The starting design is a nanobody (VHH) modeled against a phosphate transport regulator from Candidatus Methylomirabilis limnetica, where it lies across a helical surface rich in acidic side chains. All structures and binding effects described here are computed estimates, and none has been tested by experiment.

Target sequence: MGRSDGVCRRISREMVALILASAEQVVKAIGDLPRFVGVEEICVEINRLENEADDLYRRAIAGLFEGEQPILEVTKWKEIYELLEGVTDRCEDVANVVETIVLKHA

Starting nanobody sequence: QVQLQESGGGLVQAGGSLRLSCAGSGRSGSVHVTAWFRQAPGKEREFVSSIFSRRGRTVYRDSVKGRFTIARDNAANAVYLQMNSLKPEDTAVYYCAARFPGDPAYYWGQGTQVTVSS

In silico complex, binder last:
Amino acid sequence: MGRSDGVCRRISREMVALILASAEQVVKAIGDLPRFVGVEEICVEINRLENEADDLYRRAIAGLFEGEQPILEVTKWKEIYELLEGVTDRCEDVANVVETIVLKHA
Amino acid sequence: QVQLQESGGGLVQAGGSLRLSCAGSGRSGSVHVTAWFRQAPGKEREFVSSIFSRRGRTVYRDSVKGRFTIARDNAANAVYLQMNSLKPEDTAVYYCAARFPGDPAYYWGQGTQVTVSS
């Protein structure tokens, strides 16, 4: 058993927590769009969460390659991390659409 | 305060090209989104294009898609709007606007005139 299994699960839970926080902000932004009030602050918070998730993802990937782990373990966690980062990217895509709507009404 | 400076406007014949530049100052950090707008006489200001710094995503108004290209140059701390195949309808004052990380406000430049003659 490598240190990687327990550490990788903890990192994955942290990434999921950031995804959840980001998704909650996306829901709020969509709900507030008709009023155009406070949407910019929500976009700022989503941007902060996405940057935090990106930083965590980069450190997580780097950590997989710092040890002498079996290639199968590295491949497994790399795929899990890539999928989780993909979810954060989808949240960002929605946030950017929201921001584009705000920009078009500027 | 944050100040954006547009440049590159001018007079050009239809079918020609111009390259607009939006230079930012006052902060050493990256911008979150930079957008170009334009306003022709007697018309409302309209969105033209935007670029988001994270992952470099771009958005274009339908009428300029395929003719205009927005790009960011991090070394120059500038965003460019390359305008090809220009039409008289593109005649307007072009403005850039930006939003910076951690700040919900949009900051605007003073504009640069683009005139396309037939």
């Amino acid at each position: 058993m490598g240190r990687s299994d327990g550490v990788c699960r903890r990192i994955s839970r942290e990434m999921v927590a950031l995804i959840l926080a980001s998704a909650e902000q996306v829901v709020k932004a969509i709900g507030d769009l008709p009023r155009f009030v406070g949407v910019e602050e929500i976009c700022v918070e989503i941007n902060r969460l996405e940057n935090e998730a990106d930083d965590l993802y980069r450190r997580a990937i780097a950590g997989l390659f710092e040890g002498e782990q079996p290639i199968l373990e590295v491949t497994k966690w790399k795929e899990i991390y890539e999928l989780l980062e993909g979810v954060t990217d989808r949240c960002e895509d929605v946030a950017n659409v929201v921001e584009t709507i705000v920009l078009k009404h500027a | 305060q944050v100040q954006l400076q547009e440049s590159g406007g001018g007079l050009v014949q239809a079918g020609g090209s111009l390259r607009l530049s939006c230079a930012g100052s006052g902060r050493s950090g990256s911008v979150h989104v930079t957008a170009w707008f334009r306003q022709a006489p007697g018309k409302e200001r309209e969105f033209v294009s935007s670029i988001f710094s994270r992952r470099g995503r771009t958005v274009y108004r339908d009428s300029v898609k395929g003719r205009f290209t927005i790009a960011r140059d991090n070394a120059a701390n500038a965003v460019y709007l390359q305008m090809n195949s220009l039409k008289p309808e593109d005649t307007a004052v072009y403005y850039c606007a930006a939003r910076f990380p951690g700040d919900p406000a949009y900051y605007w430049g003073q504009g640069t005139q683009v005139t396309v003659s037939s």

Residues are numbered sequentially along each chain, without an antibody numbering scheme. In the binder's CDR1, H32 hydrogen-bonds to the target's N47 and E99. In CDR2, F52 rests on the target's N96 and E99, while R54, R55 and R57 form salt bridges within an acidic patch made of the target's E85, D89, E92 and D93. In CDR3, R99 pairs with the target's E99, P104 lies against its E40 and E41, and Y106 meets its E40, E99 and L103. The binder's framework joins in too, with F37, R45 and F47 reaching the end of the target chain, from L103 to A106.

Every replacement below is made in the binder, and each variant is built from and compared with the current lead, which at first is the starting design.

Is complex formation with the target favored or disfavored by Y106→H? Disfavored, according to the prediction. Histidine keeps this CDR3 position against the target's E40 and L103 and preserves the hydrogen bond to E99. The binder even gains contacts elsewhere, including a salt bridge from R54 to the target's E50, so the contacts do not explain the decline. Perhaps the smaller, more polar ring covers this surface less well. Tyrosine stays.

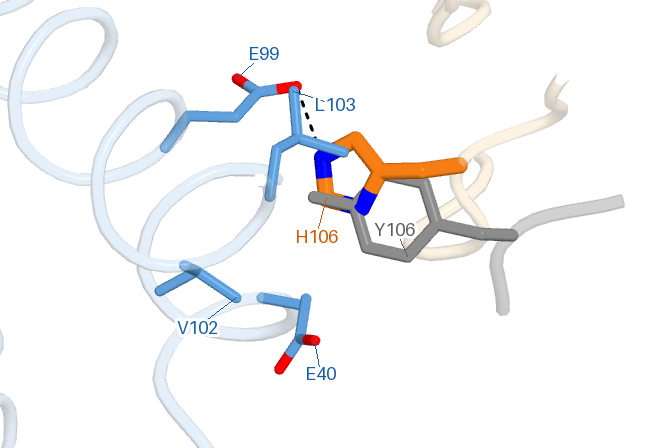
Y106→H beside the target's E40, E99 and L103, with the old side chain in gray, the new one in orange and target residues in blue. Here and below, any dashes link polar atoms that lie close in one sampled model; the text counts only contacts that most of the models share.

How does R55→L + R99→S rate as a modification to binding? Very harmful, the model predicts, and it finds no reliable placement for the nanobody. The pair removes R55's salt bridges to the target's D89, E92 and D93 along with R99's bridge to E99. Losing two positive charges against an acidic surface is a plausible cause, though the blame cannot be divided between them. The variant is dropped.

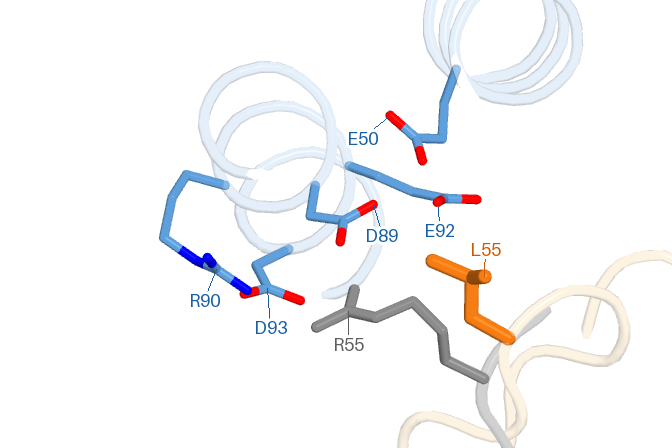
R55→L with the target's D89, R90, E92 and D93.

Is R55→Q harmful or helpful to the complex? Neither; it is predicted to be roughly neutral. Glutamine trades three salt bridges for a hydrogen bond to the target's D93. However, the arginine also sat near the target's R90, a like charge, and relief from that repulsion may offset the loss. The current lead is unchanged.

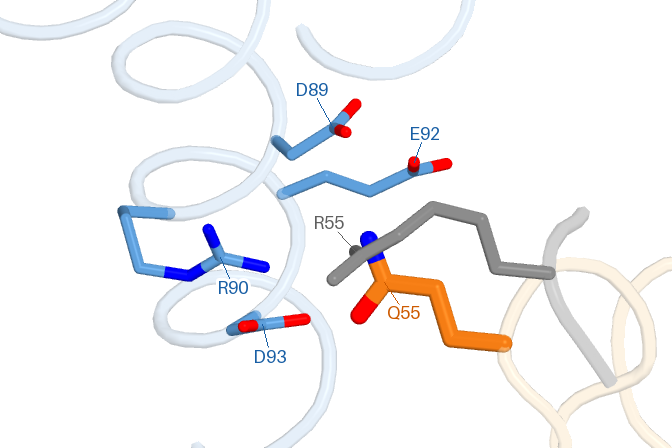
R55→Q with the target's D89, R90, E92 and D93.

Does R54→N favor or disfavor complex formation? Neither, as modeled. This CDR2 arginine bridged to the target's E85, D89 and E92, whereas asparagine only touches E92 and hydrogen-bonds to it. Salt bridges near solvent can be worth less than they appear, because water already stabilizes both charges, and that may apply here. The replacement is not adopted.

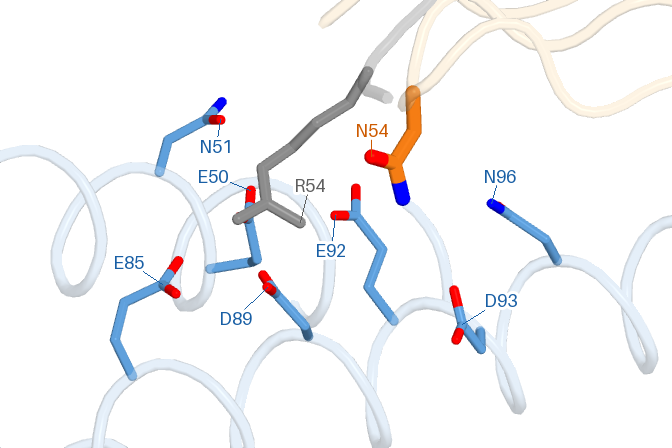
R54→N with the target's E50, E85, D89 and E92.

How would you rate R54→K + P101→N? Beneficial, most likely, going by the prediction. Lysine keeps the bridge to the target's D89 and gives up E85 and E92, lying against E50 and pairing with it instead. CDR3 position 101 only grazes the target's N47, whether it holds proline or asparagine. Elsewhere, the binder's H32 gains a hydrogen bond to the target's N96 and its R99 gains one to N47, while R45 loses its bond to the target's A106 backbone. Lysine may fit the acidic patch better, or removing proline may let CDR3 settle differently; the two effects cannot be separated. Both replacements enter the current lead.

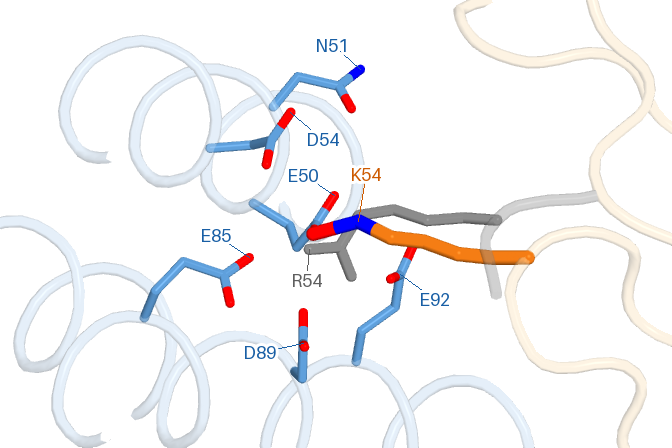
R54→K with the target's E50, E85, D89 and E92.

Does H32→F + F52→L help or harm the complex? It is expected to do great harm, and no convincing bound arrangement emerges. Phenylalanine cannot make the hydrogen bonds that H32 formed with the target's N47, N96 and E99. Leucine, meanwhile, lacks the flat ring that F52 laid over N96 and E99. Both changes disturb the same part of the site, and either could be responsible. Neither is kept.

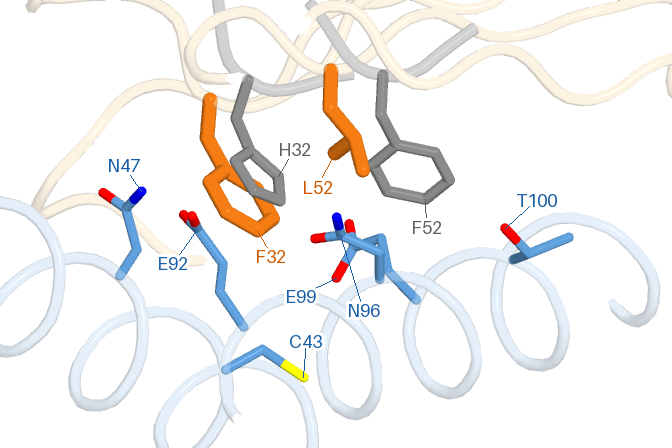
H32→F + F52→L with the target's N47, N96, E99 and T100.

Is formation of the complex favored or disfavored by F100→Y? Neither; the prediction is about the same. This CDR3 residue makes no consistent contact with the target in either form, so the added hydroxyl appears to have nothing to engage across the interface. The current lead retains phenylalanine.

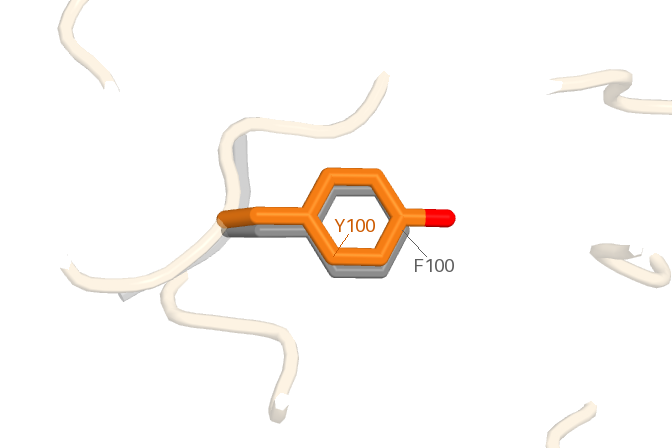
F100→Y, with no target residue near enough to be drawn.

As a modification to binding, how does R55→K rate? Beneficial, by the model's estimate. Lysine keeps salt bridges to the target's D89 and D93, while giving up the bridge to E92 and a hydrogen bond to the D89 backbone. It also avoids the close approach to the target's R90. Glutamine escaped R90 as well, but gave up the positive charge and only broke even. A reasonable inference is that lysine keeps the useful attraction with less of the repulsion. K55 joins the current lead.

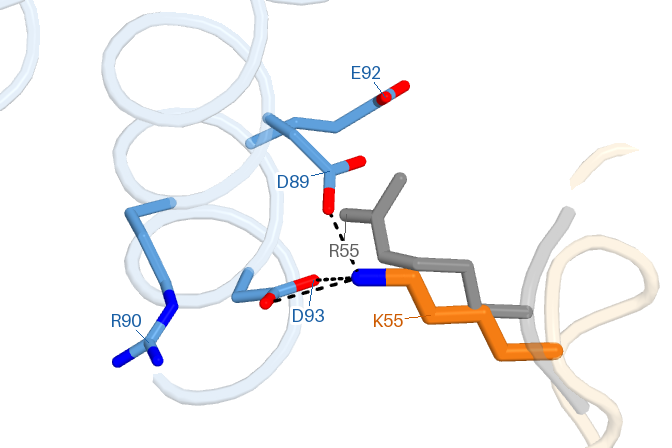
R55→K with the target's D89, R90, E92 and D93.

Is Y106→N helpful or harmful to the complex? Severely harmful in the prediction, which can no longer place the binder with confidence. Tyrosine lay across the target's E40 and L103 while donating a hydrogen bond to E99. Asparagine can form hydrogen bonds, but it is short and has no ring. Together with the milder decline for histidine, this suggests that the position depends on a large aromatic surface. Y106 remains.

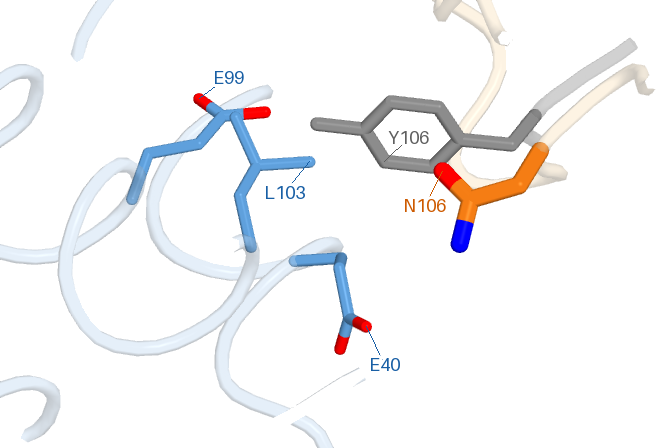
Y106→N with the target's E40, E99 and L103.

Would F52→Q + R99→Q favor or disfavor complex formation? It is predicted to disfavor it strongly, leaving no dependable model of the complex. In the current lead, the binder's R99 lies against the target's E40, hydrogen-bonds to N47 and forms a salt bridge with E99, which F52 also covers. Two glutamines take both the charge and the ring away from that one glutamate, although their individual costs are unknown. The pair is set aside.

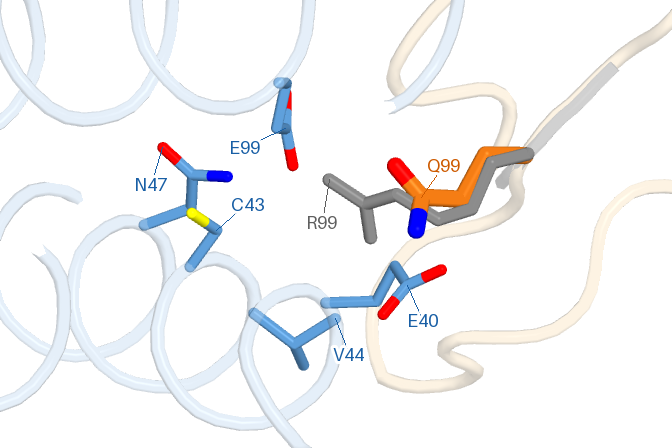
R99→Q with the target's E40, N47 and E99.

What rating does V59→K + R99→N earn? Very harmful, most likely, as the computed complex again has no well-defined arrangement. V59, in CDR2, makes a small nonpolar contact with the target's T100. Lysine puts a long, charged chain there, in the neighborhood of the target's K104, while asparagine removes the binder's salt bridge to the target's E99. Either change could account for the result, and the current lead stands.

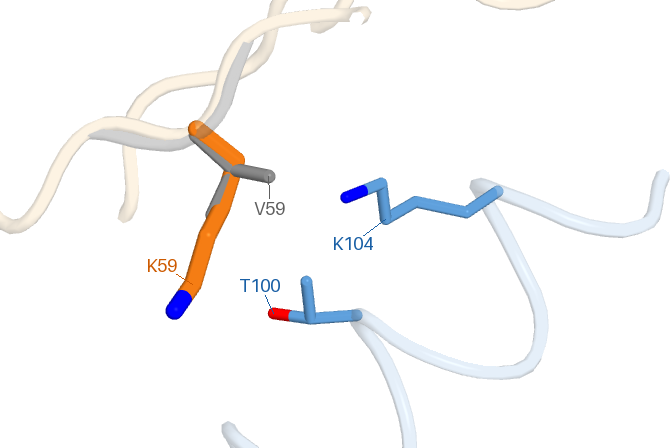
V59→K, laid onto the earlier design's pose, with the target's T100 and K104.

Is F52→W harmful or helpful? Neither; the modeled effect is roughly neutral. Tryptophan still covers the target's N96 and E99, extends to T100 and L103, and adds a hydrogen bond to N96. There is evidently room for a larger ring, but the extra contacts bring no clear predicted gain. Phenylalanine is retained.

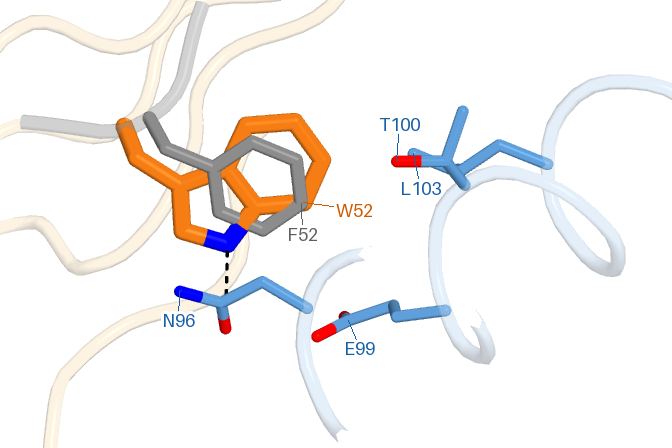
F52→W with the target's N96, E99, T100 and L103.

Is complex formation favored or disfavored by F52→S? Strongly disfavored, the model indicates. Serine no longer holds any steady contact with the target, so the packing on N96 and E99 is lost. This single replacement isolates position 52 as the earlier pairs could not. With tryptophan tolerated and serine very costly, the likely requirement is a side chain broad enough to cover this stretch of helix. F52 stays in place.

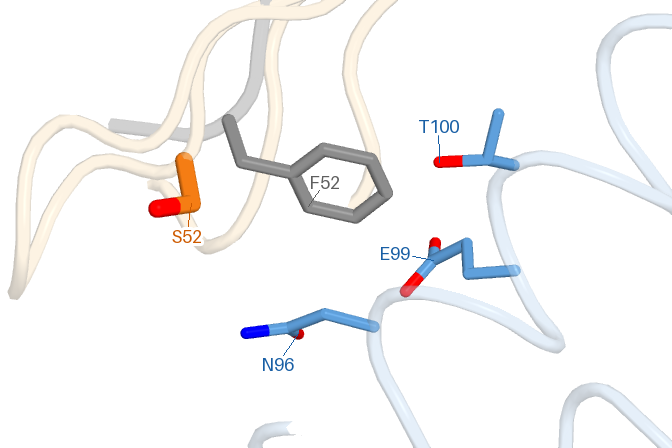
F52→S with the target's N96, E99 and T100.

How does R99→K + P104→E rate for binding? Very harmful, according to the prediction. Lysine preserves the salt bridge to the target's E99 but loses arginine's contacts with E40 and N47. At CDR3 position 104, proline nestled against the target's E40, E41 and V44, whereas glutamate touches only E41 and sets one negative charge beside another. Repulsion and lost packing may both contribute, so this variant cannot show whether lysine alone would be tolerated. It is not carried forward.

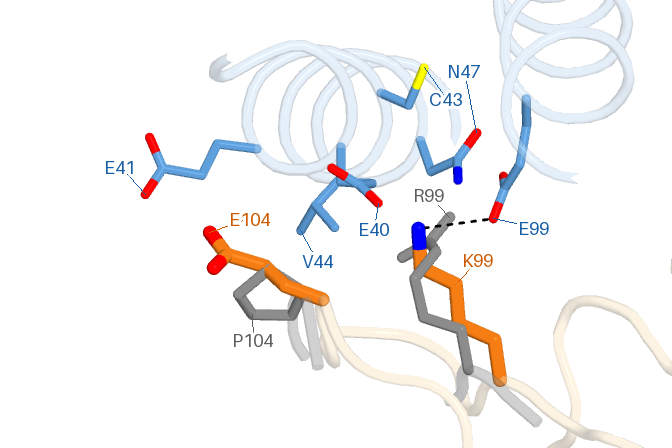
R99→K + P104→E with the target's E40, E41, V44, N47 and E99.

Does H32→W harm or help the complex? It is predicted to harm it greatly. Histidine hydrogen-bonded to the target's N96 and E99; tryptophan loses both bonds and lies against C43, V44 and N47 instead. The binder's P104 also loses its contacts with the target's E40 and V44. The bulky ring seems to give up well-placed polar interactions and unsettle CDR3 as it does so. H32 is kept.

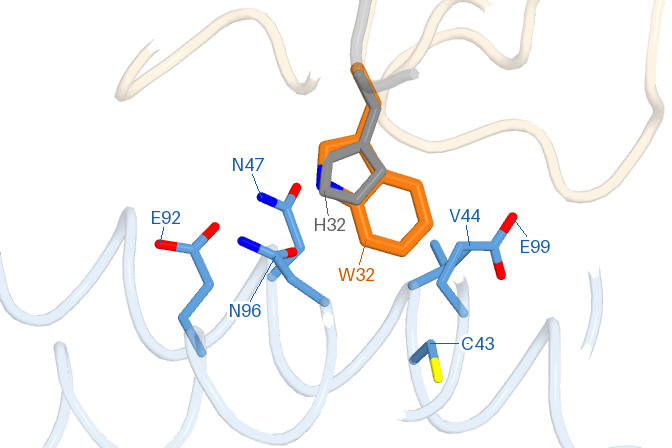
H32→W with the target's C43, V44, N47, N96 and E99.

Does S53→W favor or disfavor formation of the complex? It favors it, in the prediction. Neither serine nor tryptophan at this CDR2 position touches the target consistently, so the contacts offer no explanation. The ring might influence the shape of the loop that carries F52, K54 and K55, but that is conjecture. W53 is carried forward.

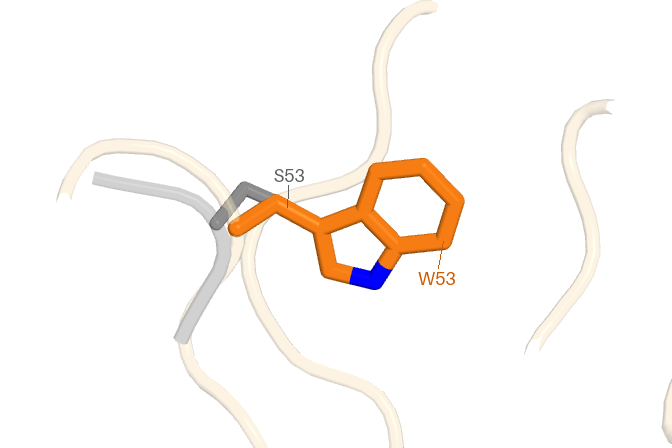
S53→W, with no target residue near enough to be drawn.

This last variant is the best design overall. It differs from the start by S53→W + R54→K + R55→K + P101→N, its interface is modeled with confidence, and its predicted binding is far better than that of the starting design.

Final nanobody sequence: QVQLQESGGGLVQAGGSLRLSCAGSGRSGSVHVTAWFRQAPGKEREFVSSIFWKKGRTVYRDSVKGRFTIARDNAANAVYLQMNSLKPEDTAVYYCAARFNGDPAYYWGQGTQVTVSS

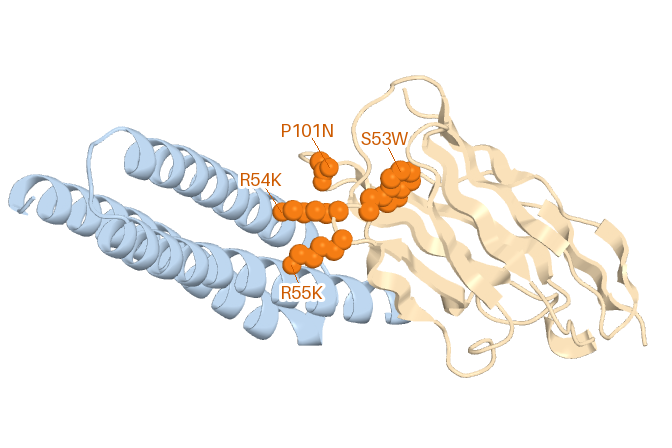
The whole final complex, with the target in pale blue, the binder in pale orange and the side chains that differ from the start as orange spheres.

The predictions favor a binder that surrounds the target's E99 and its neighbors with complementary side chains. They favor a compact hydrogen-bonding residue at binder position 32, where histidine reaches the target's N96 and E99, a broad ring such as phenylalanine or tryptophan at 52, and tyrosine at 106 to span the target's E40, E99 and L103. Arginine at 99 also looks worth keeping: every variant that replaced it fared far worse, although each carried a second replacement.

At the acidic patch, the models prefer lysine at binder position 55, paired with the target's D89 and D93 and clear of its R90. Lysine at 54, which pairs with the target's E50 and E92 in the final design, is supported only in combination with N101, and W53 helps without a visible contact. The binder's A35, F37, F47, V59 and P104 supply nonpolar packing around the target's L103, T100 and E40, though none was tested alone.

The predictions argue against small side chains at binder positions 52 and 106, against tryptophan's bulk at 32 and, less certainly, against a negative charge at 104 beside the target's E41. On this target, they reward well-placed charge and shape more consistently than additional contacts.